# Minibinder design against a PEP-CTERM sorting domain-containing protein

Target sequence, from Gammaproteobacteria: MKTRRTTTTLFCAGLFWLFGFSAQAATVAYEDVRFLEDYGWFTDPFQVSEAGTYTATLTDMQFPAPFLELAMTVTTSTQKLGLEEYSGFFDFEATPGTQYYLNVFYHADHIPELNQHLGLAGFDIRRVDGVDDVTAVPLPGAGLLMGSALVAFAGISRRKRLPA

Starting binder sequence: NNKKFYKEILKDFLIDMVTVLAQEGGIDKTEEEIEEIVDEMIEELDEVKEEGELTEENLKDIVEDFFETYLGDPSEQLWVVVSNIEFILKR

Backbone model:
Amino acid sequence: MKTRRTTTTLFCAGLFWLFGFSAQAATVAYEDVRFLEDYGWFTDPFQVSEAGTYTATLTDMQFPAPFLELAMTVTTSTQKLGLEEYSGFFDFEATPGTQYYLNVFYHADHIPELNQHLGLAGFDIRRVDGVDDVTAVPLPGAGLLMGSALVAFAGISRRKRLPA
Amino acid sequence: NNKKFYKEILKDFLIDMVTVLAQEGGIDKTEEEIEEIVDEMIEELDEVKEEGELTEENLKDIVEDFFETYLGDPSEQLWVVVSNIEFILKR
């Protein structure tokens, strides 16, 4: 008689799906991967939905070459919360309602085969201790959007630039 | 060479930031006035850098003094500006 509780199996699978996705989505405050040309700077404002310790990660993807200069800070209007260069990470405390800024400076290297200065960098800010409040944070929408843009951009670049 | 390159980047960055901060502060500055402020900032930053005295605290003090002089109270975005100048000047 109990062999007909296949709905219980589906319920457990569905429950795992919900918990897994919710936990992952609740941790990301900022995520971007982009090609950067020549030199420049940008600042992106962000806020967090949960108080806690966050890790900011800078990644020099070294594709098509390492950056000549690549640096990231996280700041408020009154504080510098951390600094990283090229590849690395730092932790900082964040609270909802506070305005934070991701600040980036870059100088991409010359790629002889392309006659272009180009590099690929990743920027990630996520909560490291966050599981206390599993909220219905928008699951993969932001990650899916960024992933889709990344794939399209990287796909175009790789087809035209890789064989060197 | 790299020093000339980063000095030109510094001017472009400071013009952008002073323009934004003046607008946010409701302070009327012409493009010429902004460029003159930036030229003064760069001249002082260059002097401190050439003396080998550029620290994060000195940089913050210089930027804060310019904001108080030309833009009113220190901006909410002081550390945004300082962090970018620090990257540019220490490279």
């Amino acid at each position: 008689m109990k062999t007909r509780r296949t709905t219980t199996t589906l319920f457990c699978a569905g429950l795992f799906w919900l918990f897994g996705f919710s936990a992952q989505a609740a941790t990301v405050a900022y995520e971007d991967v982009r090609f950067l040309e020549d030199y420049g700077w940008f600042t992106d404002p962000f806020q967090v939905s949960e108080a806690g310790t966050y890790t900011a990660t800078l990644t020099d993807m070294q594709f098509p070459a390492p950056f000549l200069e690549l640096a990231m800070t996280v700041t408020t209007s009154t504080q510098k919360l951390g600094l990283e260069e090229y590849s690395g990470f730092f932790d900082f405390e964040a609270t909802p309602g506070t305005q934070y800024y991701l600040n980036v400076f870059y100088h991409a290297d010359h790629i002889p085969e392309l006659n272009q200065h180009l590099g690929l960098a990743g920027f990630d800010i996520r909560r490291v201790d966050g599981v206390d409040d599993v909220t219905a944070v928008p699951l993969p929408g932001a990650g899916l959007l960024m992933g889709s843009a990344l794939v399209a951009f990287a796909g175009i670049s790789r087809r035209k630039r890789l064989p060197a | 060479n790299n020093k000339k390159f980063y000095k030109e980047i510094l001017k472009d960055f400071l013009i952008d930031m002073v323009t934004v901060l003046a607008q946010e502060g409701g302070i009327d500055k012409t493009e010429e006035e902004i460029e003159e402020i930036v030229d003064e900032m760069i001249e002082e930053l260059d002097e401190v850098k050439e003396e080998g005295e550029l620290t994060e605290e000195n940089l913050k003090d210089i930027v804060e003094d310019f904001f108080e002089t030309y833009l009113g109270d220190p901006s909410e975005q002081l550390w945004v500006v300082v962090s970018n100048i620090e990257f540019i000047l220490k490279r």

All structures and binding effects described here were predicted by computation, and none was measured.

## Helix 1 and helix 4

Step 1 changed the binder's Phe5 to Tyr and Tyr6 to Ile, both in helix 1. Scored against the target, the variant showed a predicted loss in affinity. Neither it nor the starting binder could be placed on the target with confidence, so no contact explained the loss. The starting binder remained the parent sequence.

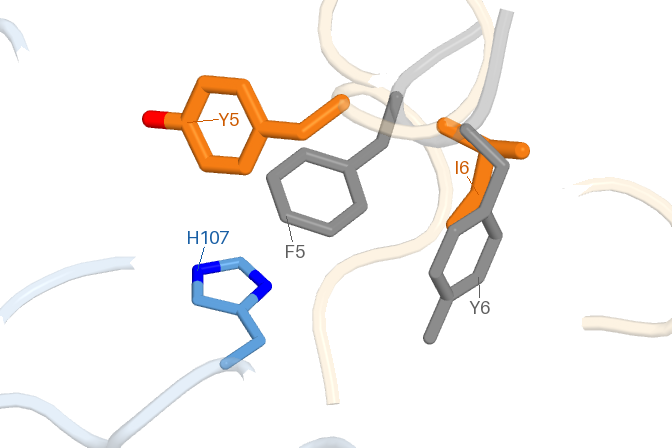
Phe5 to Tyr and Tyr6 to Ile near the target's His107, with the old binder laid onto the new pose, old side chains in gray, new ones in orange and target residues in blue. The close-ups each come from a single predicted structure, whose polar contacts are dashed; only those that persist from model to model count as bonds in the text.

In step 2, the binder bearing Asp12 to Glu in helix 1 and Trp79 to Met in helix 4 was predicted to stick far better than the parent sequence. A credible pose now emerged. Glu12 lay against the target's Tyr39, Trp41 and Lys160, with a hydrogen bond to the tyrosine and a salt bridge to the lysine. Met79 nestled against the target's Thr75 and its loop from Ser77 to Lys80, forming a backbone-to-backbone hydrogen bond with Ser77.

Glutamate reaches farther than aspartate, and flexible methionine may follow a loop's contour better than a rigid indole. Either could have driven the gain, and both mutations were carried forward.

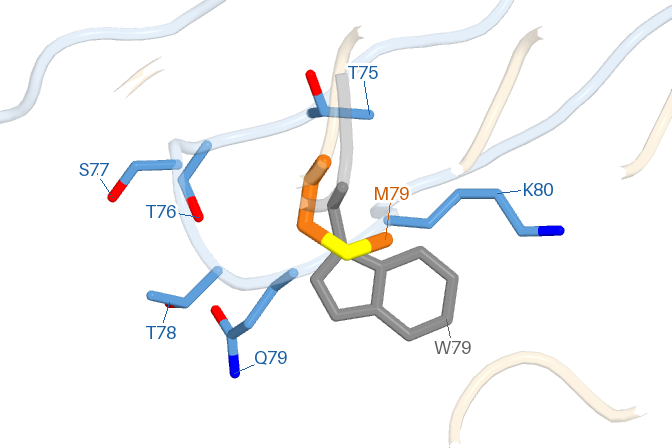
Trp79 to Met beside the target's Thr75 and residues Thr76 to Lys80.

In step 3, the binder with Phe87 to Leu in helix 4 roughly matched the parent sequence in predicted affinity. Phenylalanine had rested on the target's Ala71, Glu85 and Phe105. Leucine still met Ala71 and Phe105 but exchanged Glu85 for Leu83, suggesting that this largely nonpolar patch did not require an aromatic ring. Phe87 was retained.

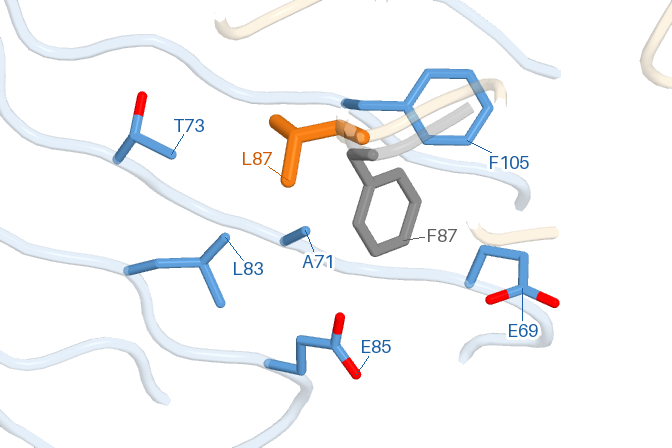
Phe87 to Leu among the target's Glu69, Ala71, Thr73, Leu83, Glu85 and Phe105.

Step 4 paired Phe13 to Leu in helix 1 with Arg91 to Asn at the C-terminus. Carrying both, the binder was predicted to be far weaker than the parent sequence, and its pose became uncertain. Phe13 had leaned on the target's Trp41, while Arg91 had formed a salt bridge with the target's Glu69. Leucine offers an indole less flat surface, and asparagine is short and uncharged, so either mutation could have been responsible. Neither was kept.

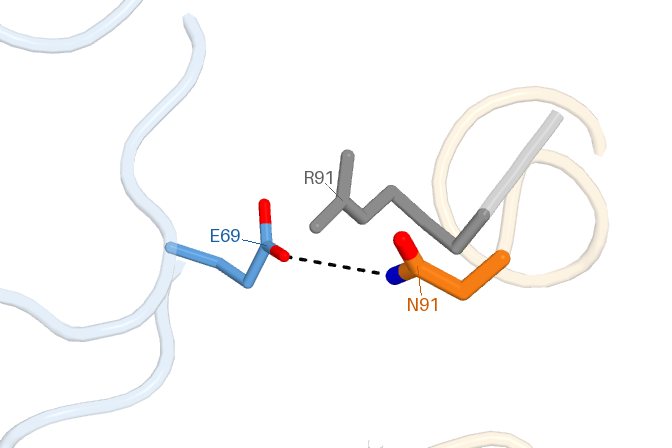
Arg91 to Asn near the target's Glu69.

## The target's Ser77 loop and Trp41 patch

Step 5 combined Glu76 to Lys, in the loop before helix 4, with Met79 to Ile. The variant showed a large computed loss in affinity. Glu76 had only grazed the target's Ser77 and Tyr101, and lysine brushed Ser77 alone. Ile79 preserved much of the methionine's packing but lost the target's Gln79 and the backbone hydrogen bond to Ser77. The binder's Val80 also came away from Tyr101.

A β-branched side chain may have fitted the target's loop poorly, although the charge reversal at position 76 could equally have contributed. The parent sequence was unchanged.

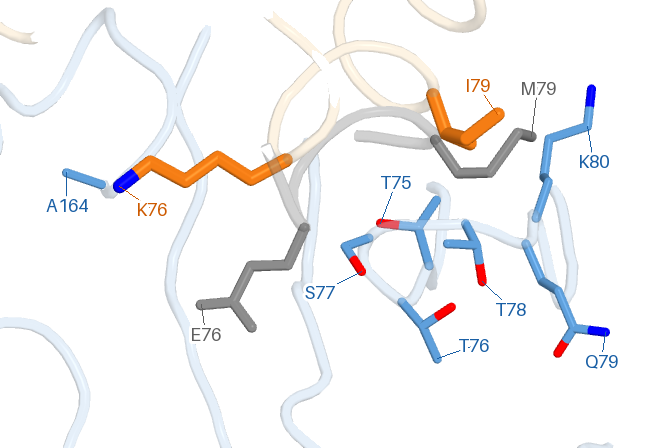
Met79 to Ile and Glu76 to Lys, with the target's Thr75 to Lys80 and Ala164.

In step 6, the binder bearing Asp16 to Leu in helix 1 and Glu76 to Phe was expected to hold the target far less well than the parent sequence. Asp16 had touched and hydrogen-bonded to the target's Trp41 and formed a salt bridge with its Arg158. Leucine kept only the packing on Trp41. The backbones of the binder's Phe76 and Leu78 gained hydrogen bonds to the target's Ser77, but these evidently did not compensate. Losing the carboxylate at position 16 was a plausible cause, though this step did not isolate it. Both mutations were dropped.

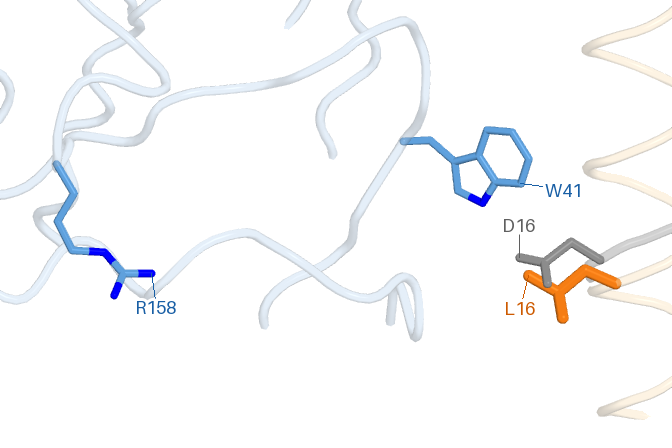
Asp16 to Leu beside the target's Trp41 and Arg158.

In step 7, the binder with Phe5 to Val and Asp16 to Phe fell far short of the parent sequence in predicted binding, and it could no longer be positioned reliably. Phe5 had covered the target's Tyr39, His107 and Leu162, a span probably too wide for valine. Phenylalanine at position 16 could supply neither the hydrogen bond nor the salt bridge of aspartate. The two effects could not be separated, and the variant was set aside.

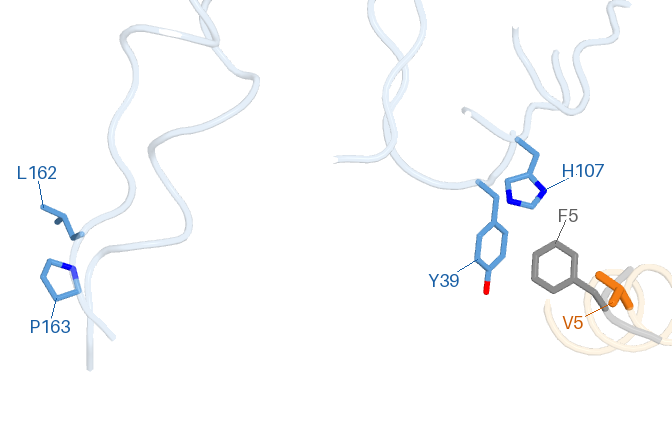
Phe5 to Val near the target's Tyr39, His107, Leu162 and Pro163.

## Binder side chains facing the target's strands

Step 8 changed Phe87 to Lys alone. With this mutation, the binder was probably far weaker than the parent sequence, according to the prediction. The model gave no dependable pose, despite the target's acidic Glu69 and Glu85 nearby. Since leucine had been tolerated, the likely problem was placing a charge over the target's nonpolar Ala71 and Phe105, rather than losing the ring. Phe87 stayed.

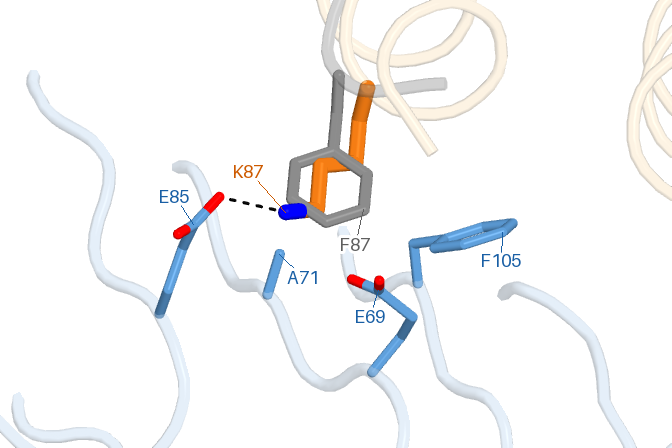
Phe87 to Lys with the target's Glu69, Ala71, Glu85 and Phe105.

Step 9, Asp16 to Gly, gave a predicted loss in affinity. Glycine made no lasting contact with the target, giving up the aspartate's interactions with Trp41 and Arg158. It also tends to destabilize helices, which may have added to the cost. This single mutation supported a role for Asp16 itself, and the aspartate was retained.

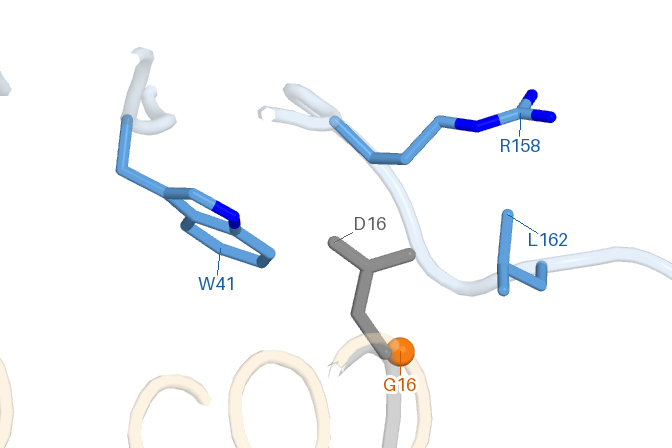
Asp16 to Gly near the target's Trp41, Arg158 and Leu162.

In step 10, the binder bearing Val80 to Ser in helix 4 was modelled as sticking far better than the parent sequence. Valine had sat against the target's Thr43, Tyr101 and Asn103, while serine formed hydrogen bonds with its Thr75 and Asn103. These target side chains all carry polar groups, and a small hydroxyl probably satisfied partners that valine could only cover. The gain came even though the binder's Met79 lost its backbone hydrogen bond to Ser77. Ser80 joined the parent sequence.

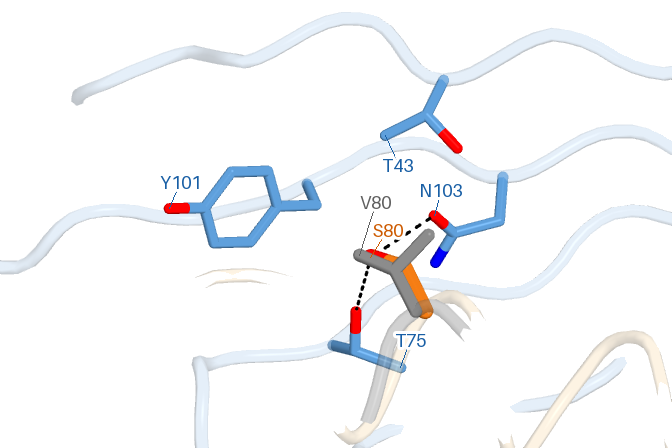
Val80 to Ser among the target's Thr43, Thr75, Tyr101 and Asn103.

In step 11, the binder with Leu78 to Phe and Phe87 to Thr, both in helix 4, came out about level with the parent sequence in computed affinity. Position 78 just skimmed the target's Ser77 with either side chain. Thr87 still met the target's Phe105 but no longer reached Glu69, Ala71 or Glu85. In helix 3, the binder's Glu56 lost its salt bridge to the target's Lys80, and Lys60 lost its hydrogen bond to the backbone of the target's Thr78.

The contacts did not explain why these losses cost so little. The result did fit the idea that position 87 accepted smaller, uncharged residues. Neither mutation was adopted.

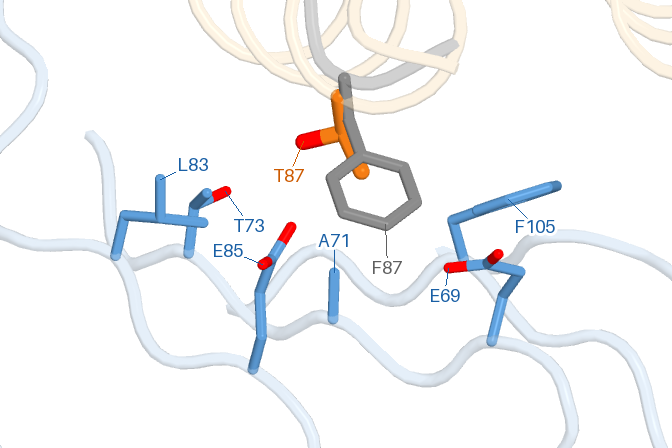
Phe87 to Thr among the target's Glu69, Ala71, Thr73, Leu83, Glu85 and Phe105.

## Helix 1 and the two ends of helix 4

Step 12 changed Glu8 to Ser in helix 1. Carrying it, the binder was predicted to bind much as the parent sequence did. Neither side chain engaged the target consistently, which probably explained why removing the charge mattered little. Glu8 was left in place.

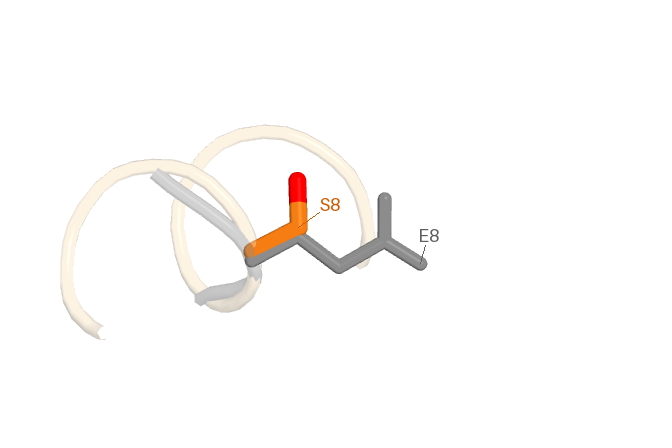
Glu8 to Ser, with no target residue close enough to be drawn.

Step 13 combined Phe5 to Gln with Arg91 to His, and the variant showed a large predicted loss in affinity. Glutamine did not maintain the phenylalanine's contacts with the target's Tyr39 and His107. Arg91 had formed salt bridges with the target's Glu69 and Glu85, whereas the shorter, mostly neutral histidine scarcely reached Glu69. The binder's Tyr6 also lost its packing on Glu69 and Phe105 and its hydrogen bond to His107.

Both ends of the chain approached the same part of the target, so the mutations may have loosened that region together. Their separate costs remained unknown, and both were discarded.

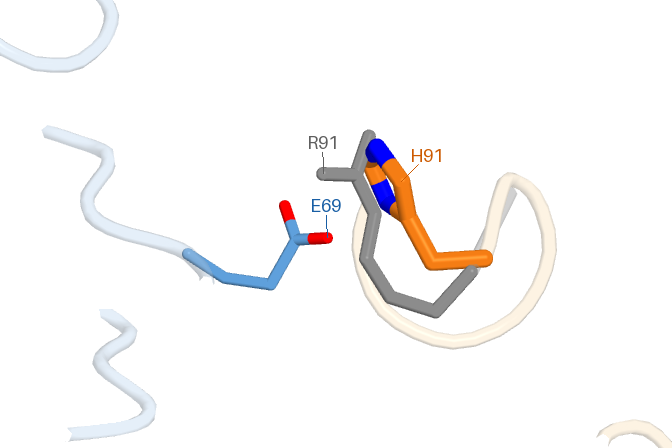
Arg91 to His near the target's Glu69, with the old binder laid onto the new pose.

In step 14, the binder bearing Gln77 to Tyr, in the loop before helix 4, and Val81 to Ile, within that helix, was predicted to stick better than the parent sequence. Gln77 had lain against the target's Tyr101, and the broader tyrosine ring covered Thr43 as well. The backbone hydrogen bond between the binder's Met79 and the target's Ser77 returned. Position 81 had no persistent target contact before or after. Tyr77 was thus the more obvious contributor, but an indirect effect of Ile81 could not be excluded. Both were carried forward.

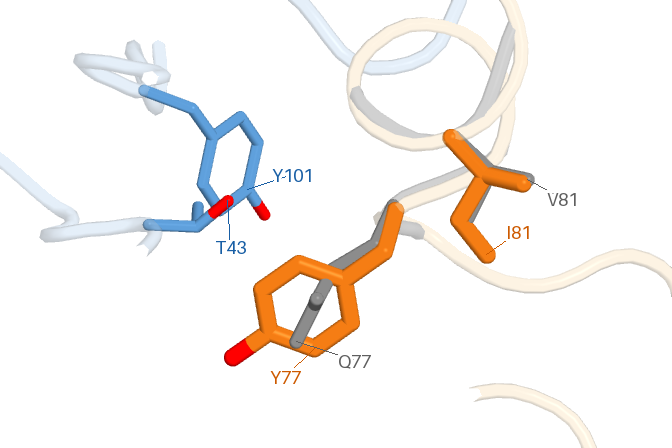
Gln77 to Tyr and Val81 to Ile, with the target's Thr43 and Tyr101.

In step 15, the binder with Asp16 to Met greatly underperformed the parent sequence in predicted affinity. Methionine still touched the target's Trp41 but lost the hydrogen bond to it. The Arg158 salt bridge was already absent in this parent sequence, which pointed to the Trp41 hydrogen bond as the important feature. That reading also fitted the leucine, phenylalanine and glycine variants. Asp16 was kept.

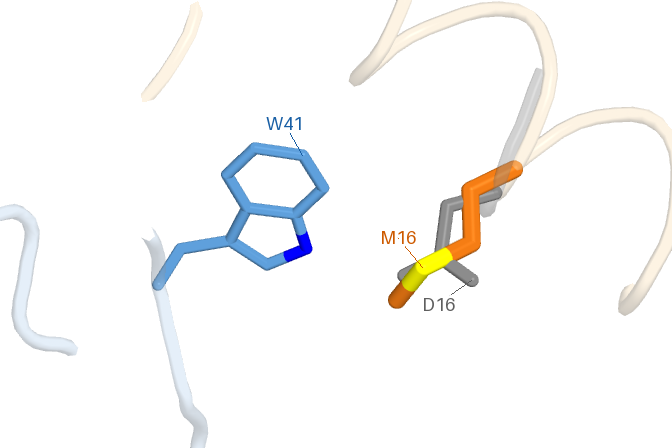
Asp16 to Met beside the target's Trp41.

## The whole interface

The best design was the one from step 14. It carried Asp12 to Glu, Gln77 to Tyr, Trp79 to Met, Val80 to Ser and Val81 to Ile. It was predicted to bind far better than the starting binder, with a confidently modelled interface.

Final binder sequence: NNKKFYKEILKEFLIDMVTVLAQEGGIDKTEEEIEEIVDEMIEELDEVKEEGELTEENLKDIVEDFFETYLGDPSEYLMSIVSNIEFILKR

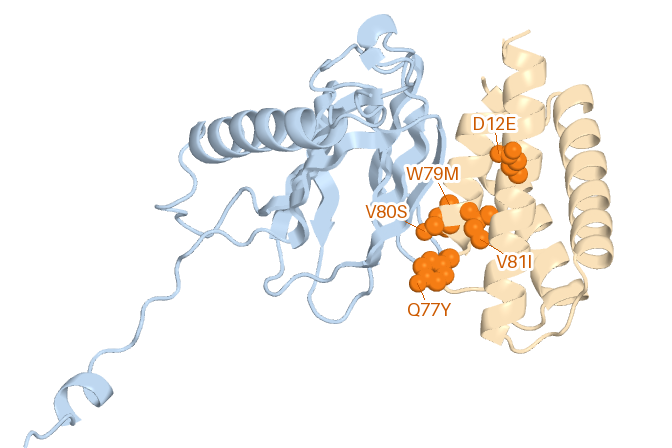
The final complex, with the target in pale blue, the binder in pale orange and the side chains that differ from the start as orange spheres.

Along helix 1, the predictions favored ring-bearing and nonpolar side chains against the target's aromatic residues. The binder's Phe5, Tyr6, Ile9 and Phe13 together covered the target's Tyr39, Trp41, Phe105 and His107, though none was tested alone. Beside them, the predictions favored acidic hydrogen-bond acceptors: Glu12 for the target's Tyr39 and, most clearly, Asp16 for its Trp41.

In and around helix 4, they favored a small hydroxyl at position 80, facing the target's Thr75 and Asn103. On evidence from paired mutations, they also favored flexible Met79 along the target's Ser77 loop, aromatic Tyr77 over its Thr43 and Tyr101, and a long, positive Arg91 for its Glu69 and Glu85. Position 87 accepted several uncharged residues against the target's Phe105. Position 8 and the contacts from helix 3 appeared less important.

The predictions argued against replacing Asp16 with glycine or a hydrophobic residue and against putting lysine at position 87. More tentatively, they disfavored isoleucine at position 79, lysine at 76, and giving up Phe5, Phe13 or Arg91.